Nanobody design review: a Tyr recombinase domain-containing protein from Bacteroidota

Target sequence, possibly one domain of the protein: MTLYTKNGQRKYLNQIERLSFLAEAKNQPIEVKLFCELLFYTGARIAEIHNLTFQNVDLGNGTVIIESLKKRRRGVYREIPIPDFLLEDIDFFAQKMQLKPRQPLWSFSLRTASRIIKKVMTLAQIHGIRCSAKSLRHGFAVHAVTIAPLTMVKKWLGHSKLETTEIYLNIVGEEEREIMRRVW

Starting nanobody (VHH): EVQLLESGGGEVQPGGSLRLSCAASGFTLSDYAMSWYRQAPGKQREWVSIIFPSGSTRYAESVKGRFTISRDNAKNTLYLQMSSLRAEDTAVYYCARRHDDYLSLPRDERFYWGQGTLVTVKP

The two are predicted to dock like this:
Amino acid sequence: MTLYTKNGQRKYLNQIERLSFLAEAKNQPIEVKLFCELLFYTGARIAEIHNLTFQNVDLGNGTVIIESLKKRRRGVYREIPIPDFLLEDIDFFAQKMQLKPRQPLWSFSLRTASRIIKKVMTLAQIHGIRCSAKSLRHGFAVHAVTIAPLTMVKKWLGHSKLETTEIYLNIVGEEEREIMRRVW
Amino acid sequence: EVQLLESGGGEVQPGGSLRLSCAASGFTLSDYAMSWYRQAPGKQREWVSIIFPSGSTRYAESVKGRFTISRDNAKNTLYLQMSSLRAEDTAVYYCARRHDDYLSLPRDERFYWGQGTLVTVKP
């Protein structure tokens, strides 16, 4: 897997693009807002966020419990911390919608979720090859490796091999400069 | 420095009531989600209740309707009002706040904890 096209275009969102996406997500109706925020703060795959039920939100630990949907097996889970404000907002939404523990969080299909993400990205001025949930996940990983241990990022992304996560250490430019700033 | 100090535990008869307090220092309590946990002898620590910055509250099913979490922002103090106490409520009770940088911490270091206060419900 590479983070650049053969023409040198980034496949990942940079910090400016990530924050633009988040700002636009906050302007959306509550269900769409929460879906986008969960993608942003967890780096999870769109299908993984779409698969969440209310019982996967752990108020005590302040986490979401995500089933890893890679093509190797089912029933493999990972637990990702989320900000307190997001935890509260999801809980409020679930109460308003009277969701049962095993009930899906979302009313829309996965196909609709994909269209929603592209629409929000377009509104955030993200176009072309980066206009997809995959570029948001790549952008999360690029950011996360600057502030957290690689083994932790591996866990959050649901990677089975550390080498898969190591590709994000190959970033050049602003992100590498920020890492070096912390060394300096 | 973030510090949490629980008080108000003691012995009580079944059906009785107690009010636990948690004095917070080093931060503004109302800016954070604050929780109560408890740990019975030989058991894992379990979540009891949470109050969010907004004032919204949630409870574990085992205590719903009997326990009330609240706070006094002027005193920077968290409370747990316990009523209709049962033998199974016997535990050391802790107040807790998440660490700001908890994403990079081991699971058991993700919270600031107080020292705990013992509640004993005699048969």

The target site combines a loop, D58 to N61, a helical face bearing D84, L87, E88, D91 and Q95, and E79 on a strand. It is largely acidic, with hydrophobic footholds at L59 and L87 and accessible backbone along the loop. Numbering is sequential along each chain and follows no antibody scheme. Every structure and binding outcome here comes from a model, and none is measured.

1. S104->T + F111->Q alters CDR3 of the starting nanobody, where S104 grazes target P149 and F111 grazes target G60 and N61. In this variant, the binder's predicted hold on the target is stronger, and it becomes the working design. T104 rests against target I147, while Q111 has no stable contact. Binder L103 moves from target W156 to I82, and binder Y102 gains a hydrogen bond to the backbone of target D84. Threonine's extra methyl may suit the hydrophobic I147, though neither change is tested alone.

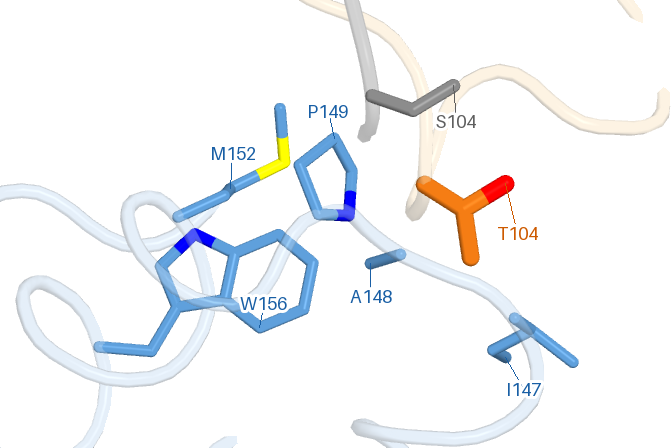
S104->T is shown with the old side chain in gray, the new one in orange, and target I147, P149, M152 and W156 in blue. Dashes in these pictures mark polar contacts in a single prediction; the description keeps to bonds found in a majority of the models.

2. The binder is changed by R58->G + R98->S. R58 in CDR2 lies against target L59 and Q95 and forms a salt bridge with D91; R98 in CDR3 pairs with target D84 and hydrogen-bonds to the L59 backbone. What follows for predicted binding is severe impairment. The variant has no reliable placement on the target. Losing either arginine's charge and reach could be responsible.

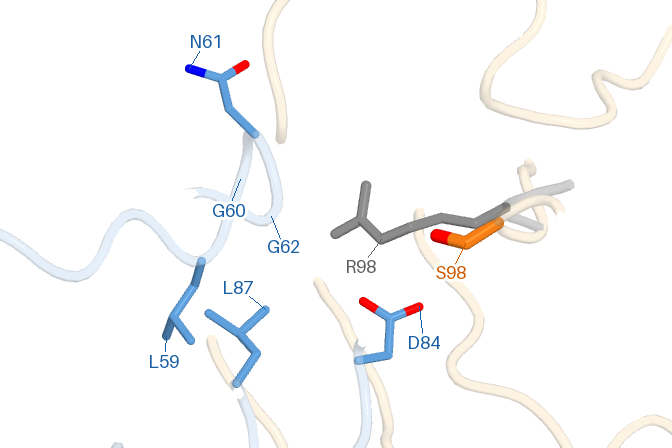
R98->S is overlaid on the earlier pose, near target L59 to G62 and D84.

3. S56->I + R98->F replaces a CDR2 serine that brushes target E88 and the arginine paired with target D84. Modelled binding after these changes is much weaker. No dependable pose emerges. Phenylalanine has bulk but neither charge nor side-chain hydrogen-bond donors, so it probably cannot do the arginine's job; isoleucine beside an acid may also cost something.

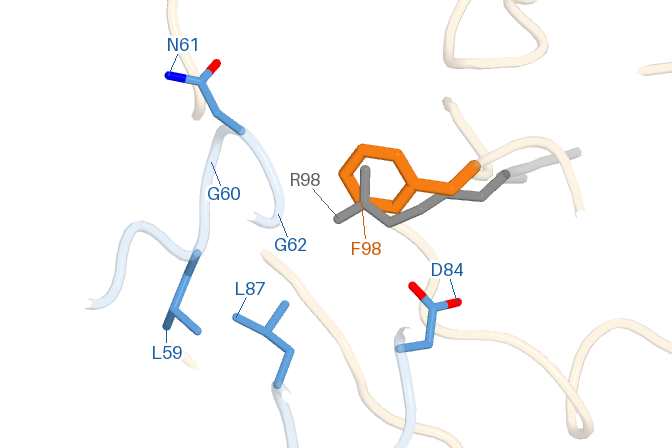
R98->F appears with target L59 to G62, D84 and L87.

4. R58->G + Y102->Q removes the arginine paired with target D91 and the CDR3 tyrosine bonded to the backbone of target I82 and D84. Once these changes are made, the predicted interaction is strengthened, and both enter the working design. G58 only skims D91, and Q102 has no lasting contact. The pose shifts: binder S56 now hydrogen-bonds to target E88 and binder R98 lies against target N61, while binder A33 and Y37 loosen from target D84 and G60, respectively. Smaller side chains may permit a better seating. The result also points to R98->S as the likelier problem in trial 2.

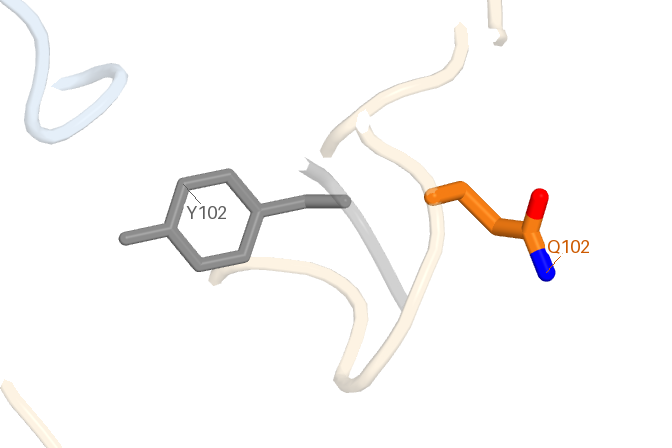
Y102->Q is shown with the old binder overlaid on the new pose, and no target residue near enough to draw.

5. G58->A + R98->K + R107->Q alters the glycine near target D91 and two CDR3 arginines. R98 now bonds to the backbone of target L59, G60 and N61 while pairing with D84, and R107 pairs with target D58 and E79. Introducing these changes is expected to lower binding sharply. The model cannot place the variant with confidence. Lysine keeps the charge but lacks arginine's flat array of hydrogen-bond donors, and glutamine cannot form salt bridges; either could matter.

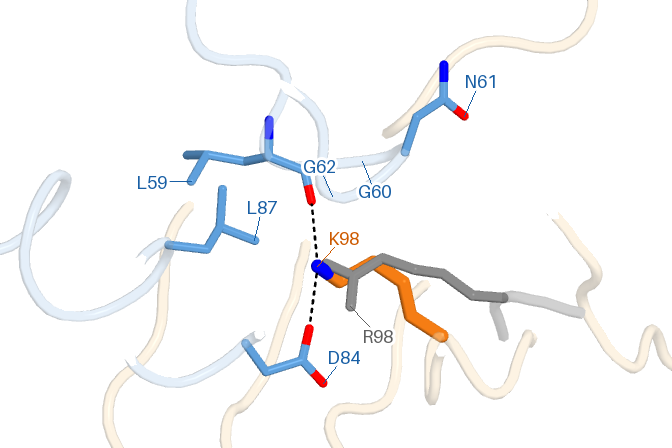
R98->K is drawn beside target L59 to G62, D84 and L87.

6. S54->F + R107->Y puts aromatic rings in place of a CDR2 serine hydrogen-bonded to target E88 and the arginine spanning target D58 and E79. In this variant, the binder's computed hold is far weaker. Its position is unresolved, but large neutral rings plausibly make poor partners for these carboxylates.

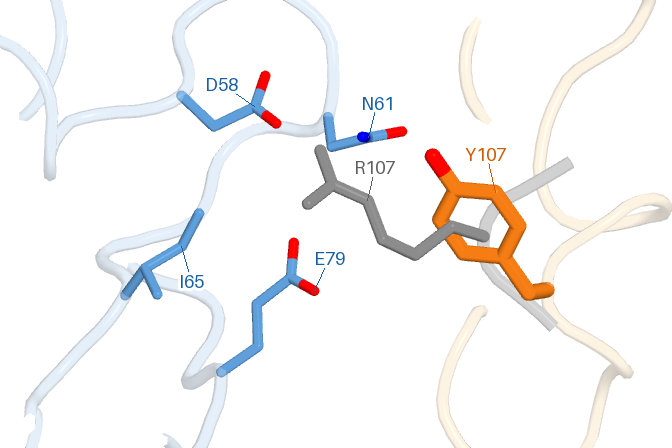
R107->Y is superposed on the earlier pose, with target D58, N61, I65 and E79.

7. The binder is changed by I50->M + R98->K. I50 in CDR2 sits against target L59, and R98 links the target loop to D84. The predicted consequence is a large loss of binding. There is no trustworthy pose to inspect. With binder R107 retained this time, suspicion falls more heavily on the lysine, although methionine may contribute.

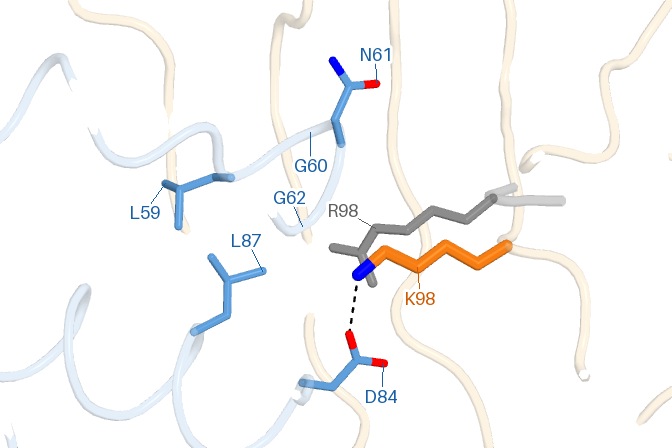
Target L59 to G62, D84 and L87 are shown around R98->K.

8. S56->D + R98->K replaces the serine bonded to target E88 and the arginine that engages the target loop and D84. Binding after these changes is predicted to be much weaker. No convincing complex forms in the model. Aspartate could be repelled by E88, compounding any loss of backbone hydrogen bonds at binder position 98.

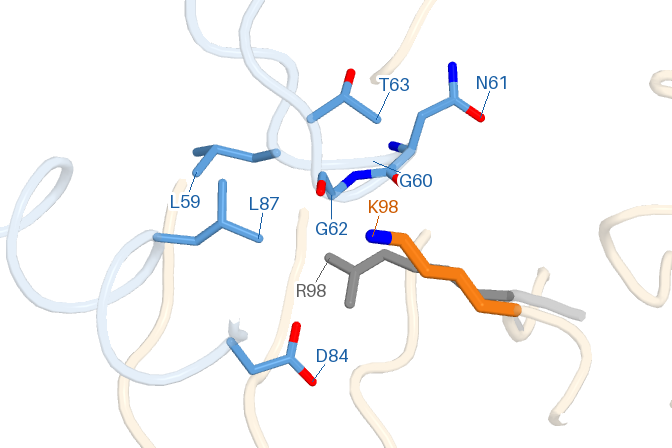
R98->K is laid over the earlier pose, beside target L59 to T63 and D84.

9. R98->K + R110->K preserves charge at two CDR3 positions. R98 holds the target loop and D84, while R110 pairs with target E79 close to the like charge of target K155. Once these changes are made, the modelled interaction is badly undermined. The binder again lacks a reliable pose. Positive charge alone seems insufficient, and arginine's length and donor geometry probably matter at one or both positions.

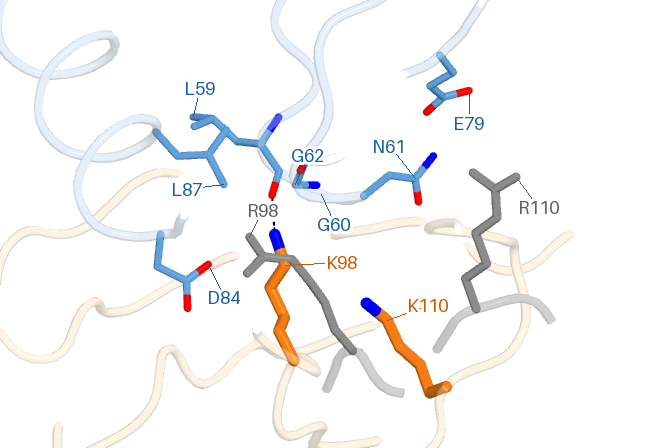
R98->K + R110->K is shown with target L59 to G62, E79 and D84.

10. S54->A + G58->R + L103->F alters the serine bonded to target E88, the glycine near target D91 and a CDR3 leucine resting on target P81. Introducing them is predicted to lower binding greatly. Yet R58 regains its contacts with target L59, D91 and Q95, and F103 reaches target W156 as well as P81. Meanwhile A54 loses the hydrogen bond to E88, and binder S56 no longer packs there. The looser grip on E88 may outweigh the added contacts.

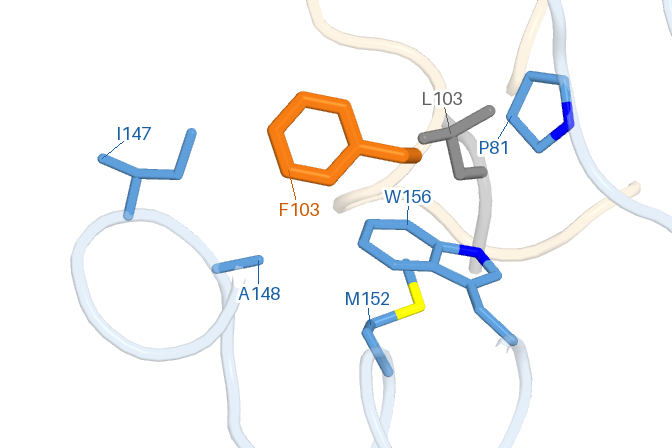
L103->F appears with target P81, I147, M152 and W156.

11. T57->Q + R98->G replaces a CDR2 threonine that skims target D91 and the arginine between the target loop and D84. In this variant, the expected hold on the target is far weaker. The model settles on no credible pose. Glycine removes the whole side chain at 98, a likelier cause than the change at the peripheral 57.

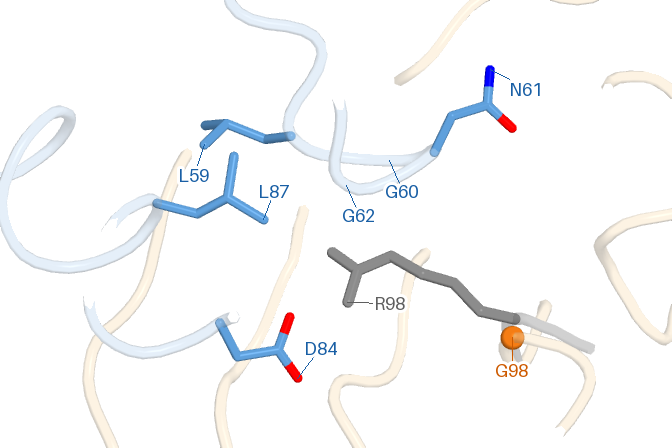
R98->G is placed on the earlier pose, near target L59 to G62 and D84.

12. The binder is changed by F52->N + R110->P. F52 in CDR2 covers target L87 and E88, and R110 pairs with target E79. What follows for computed binding is heavy impairment. New contacts cannot be assigned reliably. Asparagine gives up a broad hydrophobic face, while proline removes a charge and may distort CDR3, so either could explain the loss.

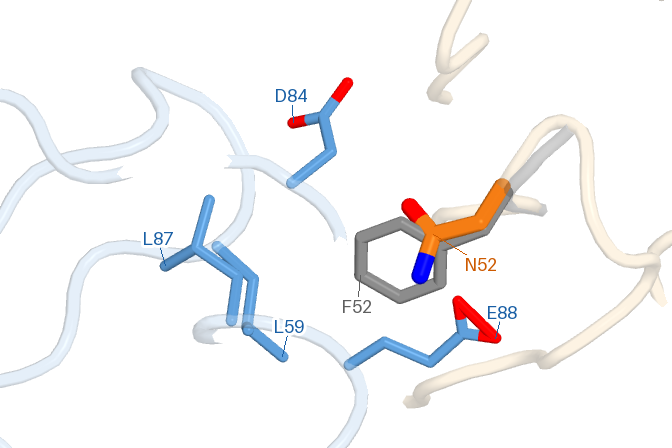
F52->N is overlaid on the earlier pose, with target L59, D84, L87 and E88.

13. A33->K + L103->P alters a CDR1 alanine lightly touching target D84 and the leucine on target P81. Predicted binding after these changes is much weaker. K33 forms a salt bridge with D84, but binder R98 loses its own. Binder F52 leaves target L87, and P103 makes no sustained contact. The lysine may displace R98 from its partner, though proline could also be reshaping CDR3.

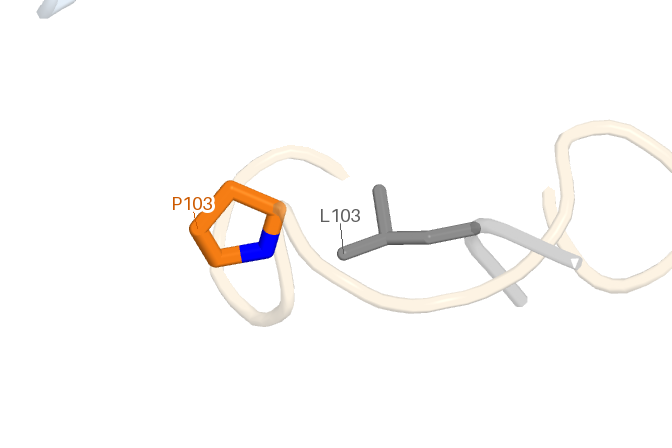
L103->P is shown with the old binder superposed on the new pose, and no target residue within drawing range.

14. I50->T + R107->T replaces the isoleucine on target L59 and the arginine paired with target D58 and E79. Once these changes are made, the predicted interaction stays about level with the working design, which is kept as it is. Both threonines make only glancing contacts, but binder F52 reaches target L59 and binder E61 forms a salt bridge with target K100. These gains may offset the losses. R107 thus looks replaceable in this setting, which casts more suspicion on S54->F in trial 6 without clearing the tyrosine.

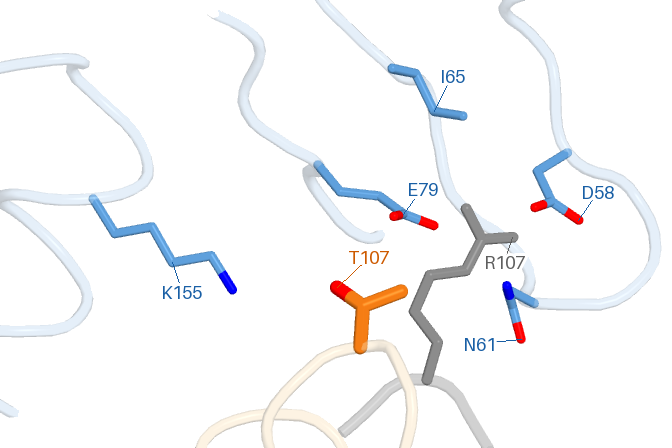
R107->T is drawn with target D58, N61, I65, E79 and K155.

15. G58->R + Q111->Y alters the glycine near target D91 and a CDR3 glutamine that, in the working design, hydrogen-bonds to target N61 and the G60 backbone. Introducing the pair is expected to lower binding steeply. R58 pairs with D91 and Y111 bonds to the target loop's backbone, but the pose shifts, separating binder S56 from target E88. As in trial 10, restoring R58 accompanies poorer contact with E88, suggesting that it favors a less suitable seating.

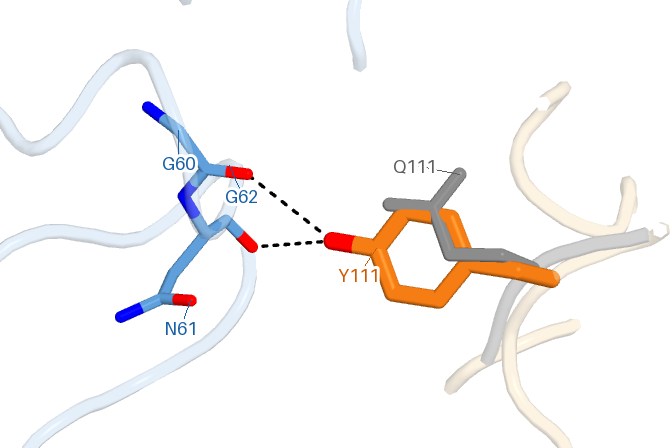
Q111->Y appears beside target G60, N61 and G62, with the old binder laid over the new pose.

16. S35->N + P53->N + T57->R spans CDR1 and CDR2. S35 grazes target G60, P53 has no regular contact, and T57 skims target D91. In this variant, the binder's predicted hold is stronger, and all three changes are kept. N35 sits against G60 and hydrogen-bonds to its backbone; N53 stays clear of the target, and R57 only brushes target D91 and Q95. Asparagine's longer reach at 35 is the most visible explanation, but altered CDR2 flexibility or added positive charge could contribute.

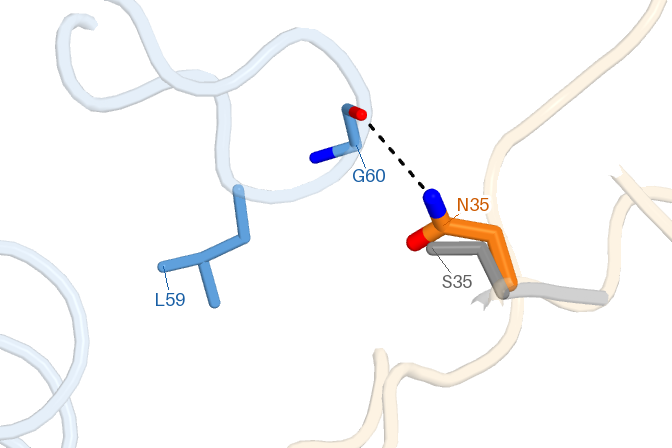
S35->N is shown next to target L59 and G60.

The best design overall comes from trial 16 and carries S35->N + P53->N + T57->R + R58->G + Y102->Q + S104->T + F111->Q. It is predicted to bind far better than the starting nanobody, with a confidently modelled interface.

Final sequence: EVQLLESGGGEVQPGGSLRLSCAASGFTLSDYAMNWYRQAPGKQREWVSIIFNSGSRGYAESVKGRFTISRDNAKNTLYLQMSSLRAEDTAVYYCARRHDDQLTLPRDERQYWGQGTLVTVKP

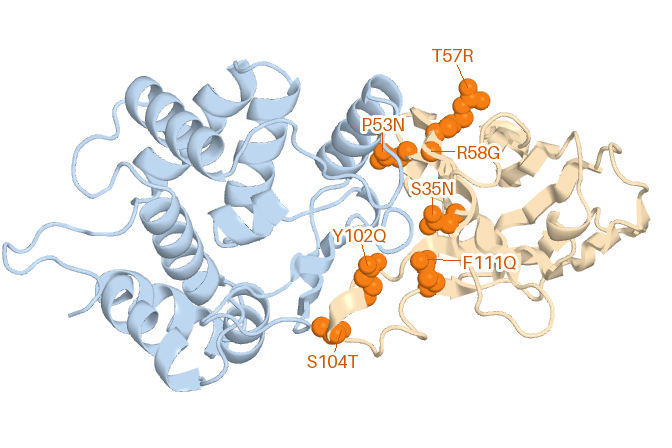
The whole final complex shows the target in pale blue and the binder in pale orange, with side chains that differ from the start as orange spheres.

The predictions most consistently favor arginine at binder position 98, where it can pair with target D84 and donate hydrogen bonds to the loop backbone at once. Every variant with serine, phenylalanine, lysine or glycine there fares far worse, although each carries other changes too. Around the same target loop, the favored design uses amides at binder 35 and 111 for hydrogen bonding, and hydrophobic binder W47 and I50 against target L59.

On the helix, the predictions favor an aromatic ring at binder 52 over target L87, with small hydroxyl side chains at 54 and 56 beside target E88. Binder R107 and R110 complement target E79, though R107 appears negotiable, and binder E61 meets target K100.

The models argue against treating lysine as equivalent to arginine, placing a competitor for target D84 at binder 33, or restoring arginine at binder 58. Proline at binder 103 or 110 is also suspect. All of these cautions rest on combined changes. Extra contacts elsewhere bring no predicted benefit in the variants that disturb the pairing of binder R98 with target D84 or loosen the grip on target E88.